# Reading the interface between a minibinder and FlbT

FlbT is a repressor of flagellar biosynthesis in Alphaproteobacteria. The site considered here was a mostly helical surface bordered by strands and loops, and the binder was a 67-residue miniprotein with three helices.

Target sequence: MQIHLKRGEKIYLNGAVVRVDRRTSLEFLNDVDFLLENHVIQAEEANTPLKQLYFVVQTMLIDPANSGITLELFKHLLCRTSDALDSRELLTALEGASRKVSEGRYFDALRLLRGAFGLEKQLMEARGANEGMAS

Starting binder: PSPRERALQRLSLLPRGPLFDEFQRLSMEEVRGEGESEEERRARRARRARLALRIMDEIVREFAEAQ

Structure prediction before any mutation:
Amino acid sequence: MQIHLKRGEKIYLNGAVVRVDRRTSLEFLNDVDFLLENHVIQAEEANTPLKQLYFVVQTMLIDPANSGITLELFKHLLCRTSDALDSRELLTALEGASRKVSEGRYFDALRLLRGAFGLEKQLMEARGANEGMAS
Amino acid sequence: PSPRERALQRLSLLPRGPLFDEFQRLSMEEVRGEGESEEERRARRARRARLALRIMDEIVREFAEAQ
Repeated sequence: MQIHLKRGEKIYLNGAVVRVDRRTSLEFLNDVDFLLENHVIQAEEANTPLKQLYFVVQTMLIDPANSGITLELFKHLLCRTSDALDSRELLTALEGASRKVSEGRYFDALRLLRGAFGLEKQLMEARGANEGMAS
Repeated sequence: PSPRERALQRLSLLPRGPLFDEFQRLSMEEVRGEGESEEERRARRARRARLALRIMDEIVREFAEAQ
């Protein structure tokens, strides 16, 4: 897999924070768990259940040495989120993400969660519209 | 709503609690990852791990009360 980094852009892998000093291409010759700076969500963005889970998983990726403790937090948040959802598609994404996290494949888990952000937004907007009509 | 429903609603919006706010703040410092010694980085990581335990304890207590 080939990764392109702009000057000054960061990549996170194996507990290291790496910055390139010029436009650079990296080729991973095998599967690695990594995070690009543009895949990071900010704390203020984590304002929905799936984005909260995303934020916790990205923390595990950036600091793998402490992932065991953070994994327990993830499991409890996942349980709470799953209990509050009745969307089959969101629950499927959560199950997939949980499996990837348990395998230590944090980037794959983030991808599954990010792929579900759009559906989450649609469902939350639909519920808000219905509540507004009730009054 | 029932006590369990209130606890679940609160937990699904966790960013409002001070422990989780601090967890997030320390995580964003990790994302920046510059201008610090390895000892400072290690200390921040240890503090965040302890916060995760405290947040987890809070979640468990609220869920048990909602039962």

All structures and effects on binding were computed rather than measured, with each verdict reflecting a structure prediction model's assessment of the interface. Every variant was made by mutating the incumbent, the best binder so far, and was compared with it.

## The helical face and its margins

L8R was predicted to be neutral. Leu8, in the binder's first helix, had no steady target contact, and arginine only grazed target Ala84. Binder Phe20 lost its contact with target Val56 at no evident cost, and the starting design stayed.

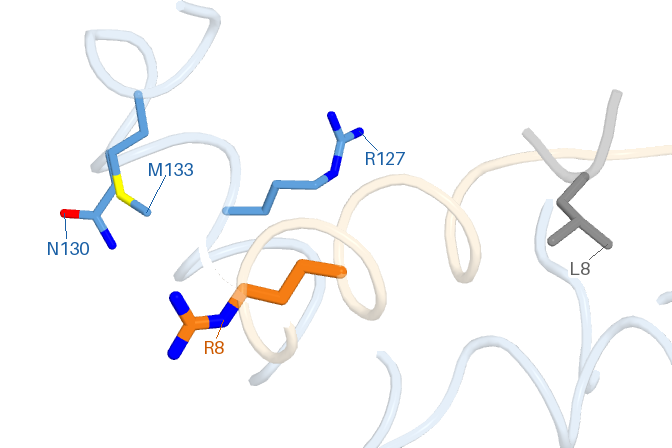
L8R near target Arg127, Asn130 and Met133, with the old binder overlaid on the new pose, the old side chain gray, the new one orange and target residues blue. Here and below, any dashes link polar atoms that lie close in one sampled model; the description keeps to bonds found in a majority of the models.

V31F+I59K was predicted to impair binding and was dropped. In binder helix 2, Val31 had touched target Val40 and made a backbone hydrogen bond to target Tyr12, while Ile59 in helix 3 had rested against target His76 and Leu77. The variant could not be placed reliably, so crowding by the ring and burial of the new charge remained only possibilities.

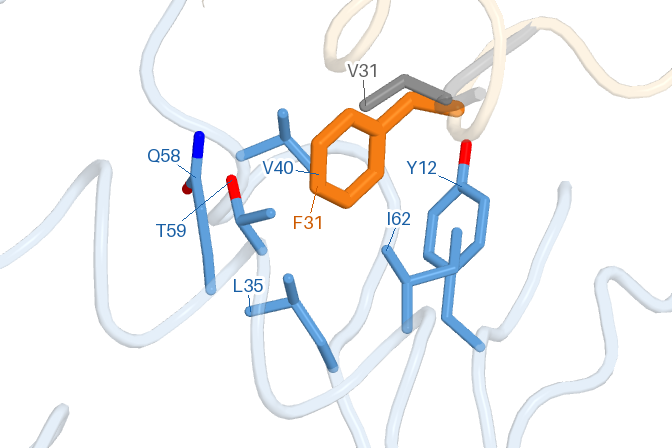
V31F among target Tyr12, Leu35, Val40 and Ile62.

Predicted binding was far weaker for F23V+R45H, which also lacked a reliable pose. Phe23 in binder helix 2 had bridged target Thr59 and Leu73. Arg45 in binder helix 3 had formed a salt bridge with target Asp63 and a hydrogen bond to the backbone of target Gly15. Shorter side chains may have fallen short of either set of partners.

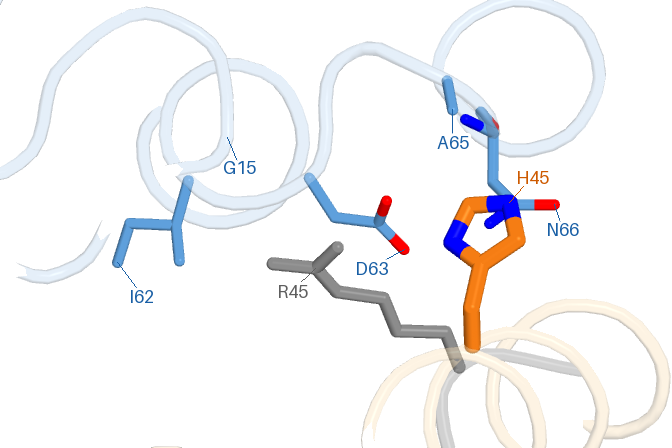
R45H overlaid on the earlier pose, near target Gly15, Asp63 and Asn66.

F63Q was predicted to improve binding and became the incumbent. Phe63, near the end of binder helix 3, had no consistent partner, whereas glutamine lay against target Arg80. A flexible polar side chain plausibly suited this charged margin better than an unengaged ring. Binder Phe20 again left target Val56.

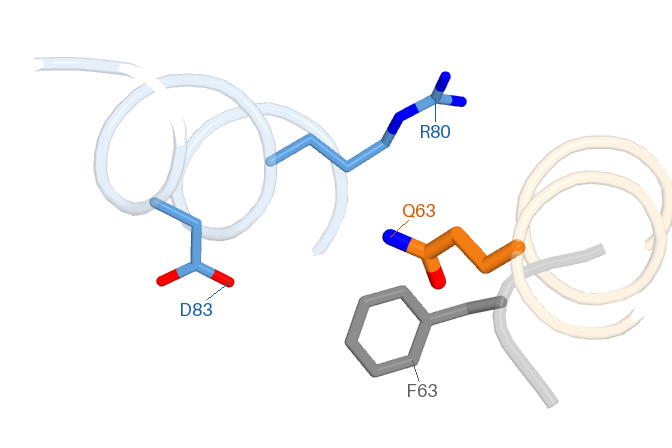
F63Q beside target Arg80 and Asp83.

## The second helix and its flanking loops

S12F+E34W was expected to hurt and was not kept. In the binder's first loop, Phe12 reached target Met124 where serine had been unengaged. In the second, Trp34 gave up the glutamate's salt bridges to target Lys10 and Arg19 and found no replacement. The pose shifted, and binder Ser27 and Val31 lost their hydrogen bonds to the target. Lost charge pairing was a likely cause, although the phenylalanine could also have displaced the binder.

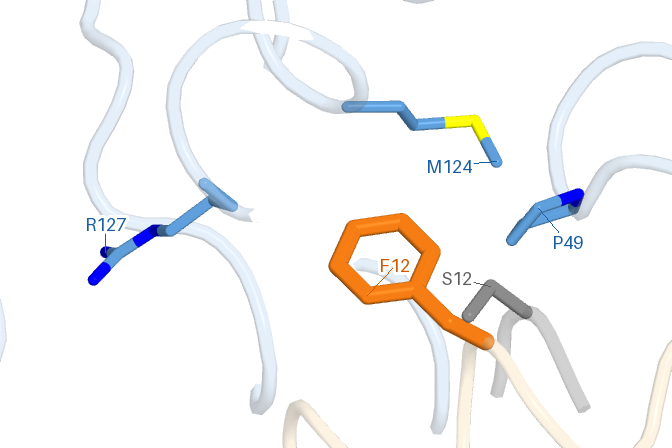
S12F near target Pro49, Met124 and Arg127.

M28Y+R45V left predicted binding about the same, so the incumbent stood. Met28 in binder helix 2 had contacted target Gln42, Ala43 and Phe55; tyrosine kept only Gln42, adding a hydrogen bond to it. Binder Val45 touched target Asn66 in place of the arginine's links to Gly15 and Asp63. New contacts from binder Pro15, Phe20 and Gln24 may have compensated, but Arg45 appeared dispensable in this setting.

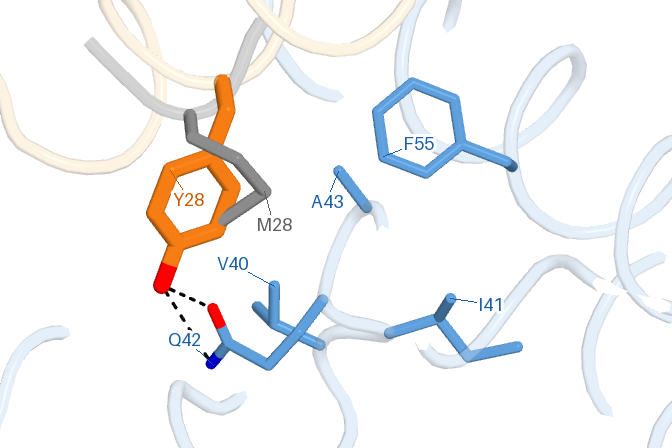
M28Y beside target Gln42, Ala43 and Phe55.

S12G+S27V was predicted to be beneficial, and both mutations were carried forward. Binder Gly12 now brushed target Arg80. In binder helix 2, Val27 stayed against target Phe55 and exchanged the serine's hydrogen bond to target Thr59 for packing. The pose shifted, bringing binder Phe20 onto target Val56 and Leu77 but breaking the backbone hydrogen bond from binder Arg32 to target Lys10. Either a more pliable loop or the added nonpolar surface could have been responsible.

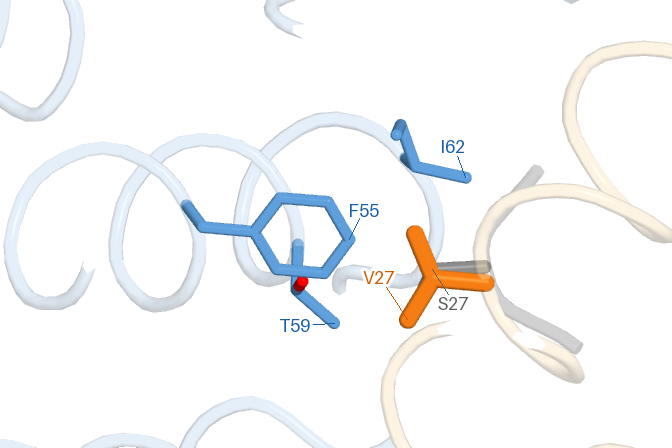
S27V with target Phe55, Thr59 and Ile62.

## The surface from target Phe55 to Arg80

I59Y was predicted to be neutral and was not retained. Tyrosine met the same target residues as isoleucine, namely His76, Leu77 and Arg80. The position apparently had room for a ring but gained nothing from it.

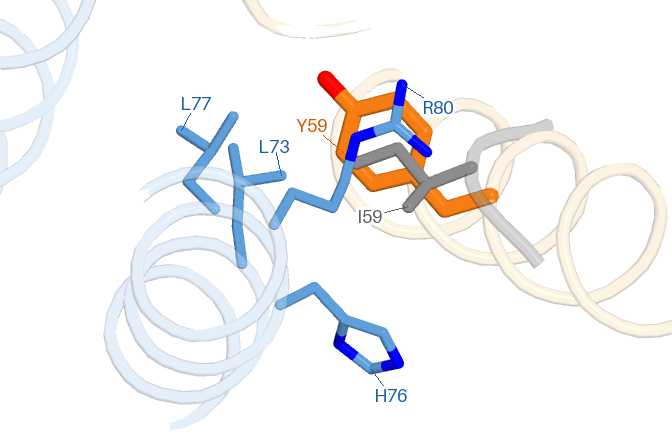
I59Y alongside target Leu73, His76, Leu77 and Arg80.

P3V+F23G was expected to be a far weaker binder, and no dependable pose emerged. Binder Pro3 had made no steady target contact, while binder Phe23 had leaned on target Leu73. Glycine removes the side chain and tends to destabilize helices, which made F23G the stronger suspect. The earlier F23V variant pointed the same way, though neither tested the position alone.

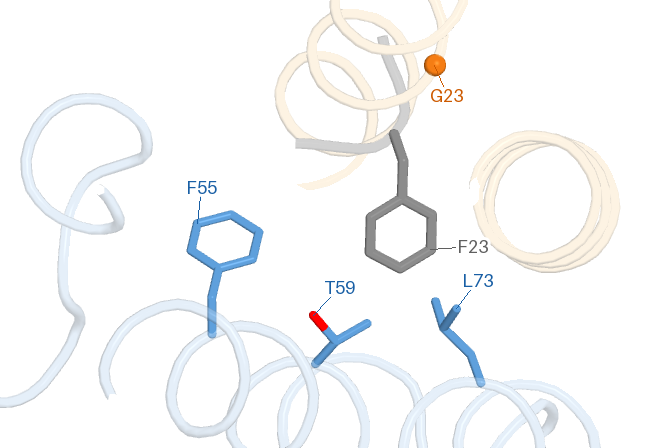
F23G overlaid on the earlier pose, facing target Phe55, Thr59 and Leu73.

Predicted binding was stronger with V27S+I59L, which became the incumbent. The restored binder Ser27 touched target Phe55 without recovering its hydrogen bond to Thr59. Binder Leu59 kept target His76 and Arg80, released Leu77 and added a backbone hydrogen bond to Arg80. Binder Leu13 also reached that arginine, and binder Arg32 regained target Lys10, although several other contacts lapsed. Better seating around target Arg80 was plausible, but the two mutations were not separated.

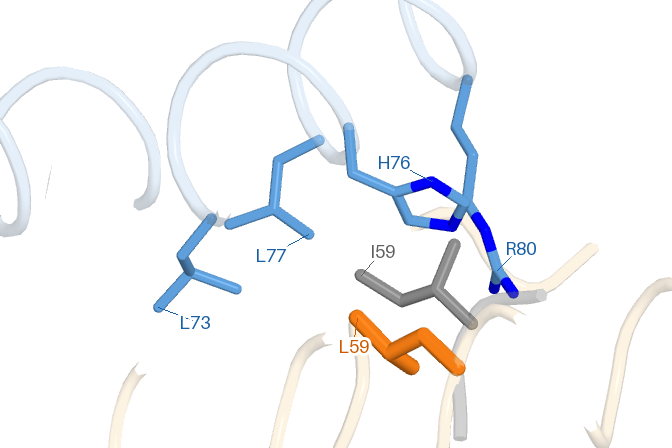
I59L with target Leu73, His76, Leu77 and Arg80.

Q24V+E62D was predicted to be deleterious and was set aside. Val24 in binder helix 2 preserved the glutamine's contacts with target Ala43 and Phe55, while Asp62 in helix 3 lost the glutamate's marginal touch on target Arg80. Binder Glu30 and Ala52 also parted from target Ile62 and Thr70, respectively. These modest changes did not clearly explain the result.

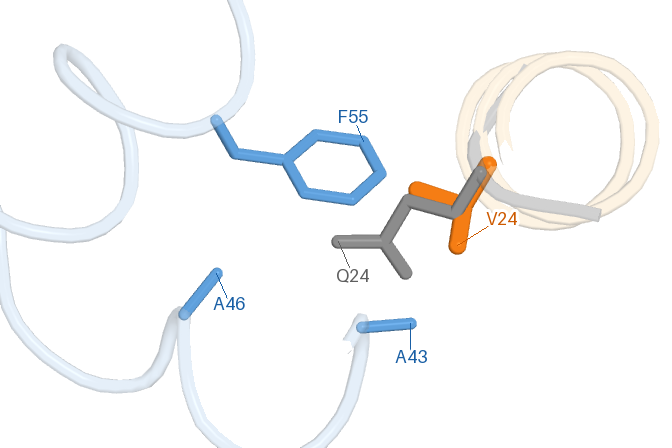
Q24V near target Ala43, Ala46 and Phe55.

## The first helix and the loop after it

L11K+A46T was expected to help, and both mutations were kept. Lys11 in binder helix 1 just reached target Glu131, where leucine had no steady partner. Thr46 in binder helix 3 skimmed target Asn66 as alanine had. Charge attraction or the removal of an exposed hydrophobic group may have contributed, but the contacts were too slight to say.

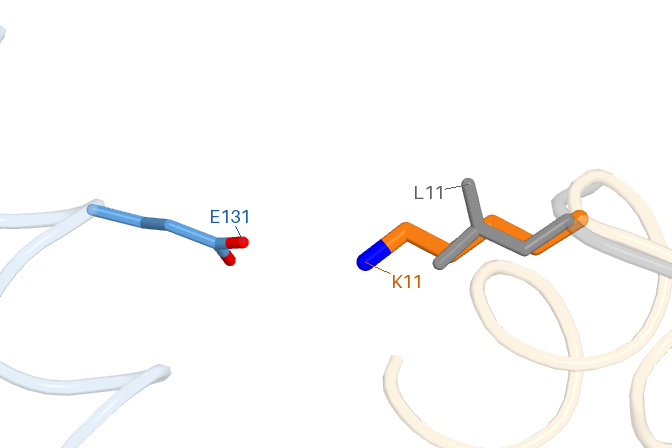
L11K near target Glu131.

L13E+L59A was predicted to impair binding severely. Leu13 in the binder loop had covered target Arg80 and Ala84, whereas glutamate made only a backbone hydrogen bond to Arg80. Binder Ala59 retained target His76 but lost Arg80, and the binder's first helix let go of target Met124 and Asn47. Stripping two leucines from around the same arginine probably cost more packing than the new bond repaid.

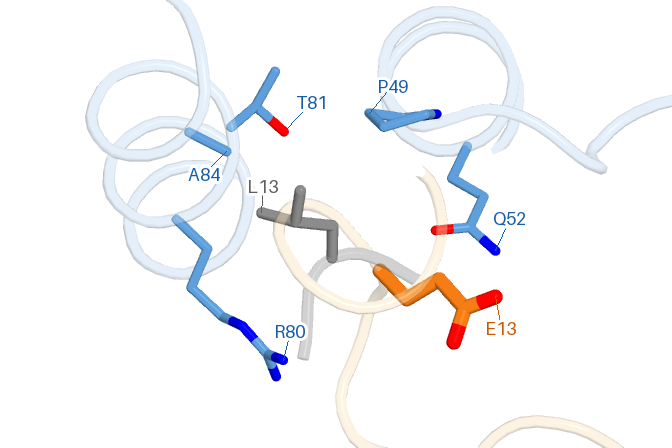
L13E among target Pro49, Gln52, Arg80 and Ala84.

R6E made no appreciable difference to predicted binding, and the incumbent remained. Neither side chain at this position in binder helix 1 engaged the target steadily, presumably explaining why a charge reversal was tolerated.

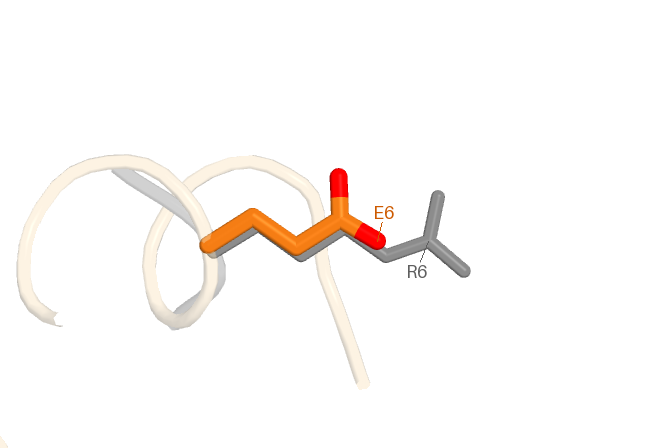
R6E, with no target residue close enough to be drawn.

## Polar contacts and packing across the site

R16K+R48D was predicted to be strongly deleterious and gave no trustworthy pose. Arg16 in the binder loop had hydrogen-bonded to the backbone of target Ala46, and Arg48 in binder helix 3 had formed a salt bridge with target Asp63. Lysine preserved the charge, whereas aspartate would have set one acid near another. R48D was therefore the likelier cause, though it was not isolated.

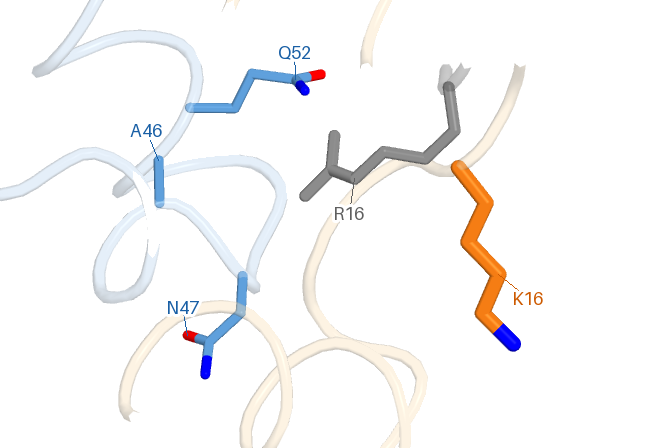
R16K overlaid on the earlier pose, near target Ala46, Asn47 and Gln52.

With S27I+V31W, predicted binding was far weaker. Binder Ile27 added target Thr59 to the serine's contact with Phe55. Binder Trp31 spread beyond target Val40 onto Lys10, Ile11, Tyr12, Leu35 and Glu37, and its backbone hydrogen bond moved from Tyr12 to Lys10. Meanwhile, binder Phe23 lost target Phe55, and binder Gln24 and Met28 lost target Ala43. The extra bulk seemed to disturb the rest of helix 2, consistent with the earlier V31F variant.

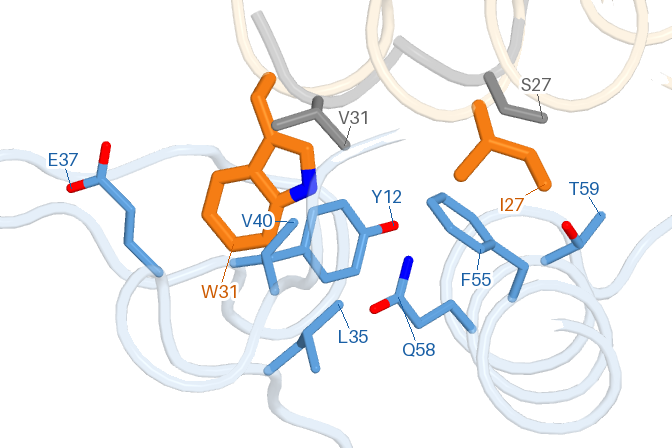
S27I+V31W among target Tyr12, Leu35, Glu37, Val40, Phe55 and Thr59.

L13W+A52N was expected to hurt considerably. Binder Trp13 kept target Ala84 and reached Pro49, Leu85 and Met124, but abandoned Arg80. In binder helix 3, Ala52 had sat against target Thr70 and Leu73; asparagine hydrogen-bonded to Thr70 and the backbone of target Ile69. The binder's first helix again lost target Met124 and Asn47. The indole may have displaced that helix, or the amide may have been costly to bury.

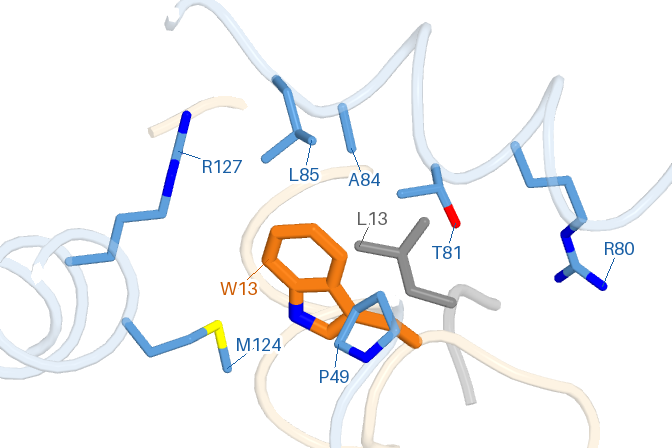
L13W with target Pro49, Arg80, Ala84, Leu85 and Met124.

## The interface as a whole

The best design carried L11K+S12G+A46T+I59L+F63Q, with position 27 back at serine. It was expected to be a far stronger binder than the start, and its interface was modelled with confidence.

Final binder: PSPRERALQRKGLLPRGPLFDEFQRLSMEEVRGEGESEEERRARRTRRARLALRIMDELVREQAEAQ

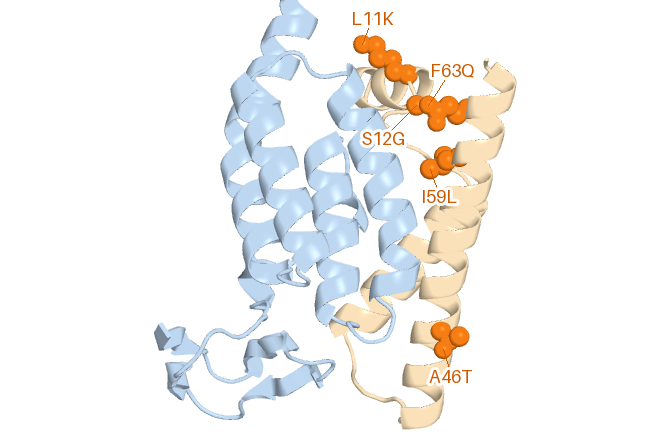
The final complex, with the target pale blue, the binder pale orange and side chains that differ from the start as orange spheres.

The predictions favored a binder that laid helices 2 and 3 across target Phe55 and Leu73, with an aromatic Phe23, a compact Val31 and a small Ala52. Around target Arg80, they favored leucines at binder positions 13 and 59, a polar Gln63 and a glycine at 12. Complementary charges completed the interface, with binder Glu34 facing target Lys10 and Arg19, and binder Arg48 facing target Asp63.

They disfavored variants that shrank binder position 23, put large rings at 13 or 31, placed alanine or lysine at 59, or broke those charge pairs, even where new contacts appeared. Among these preferences, only Gln63 was supported by a single mutation; the rest were inferred from paired changes.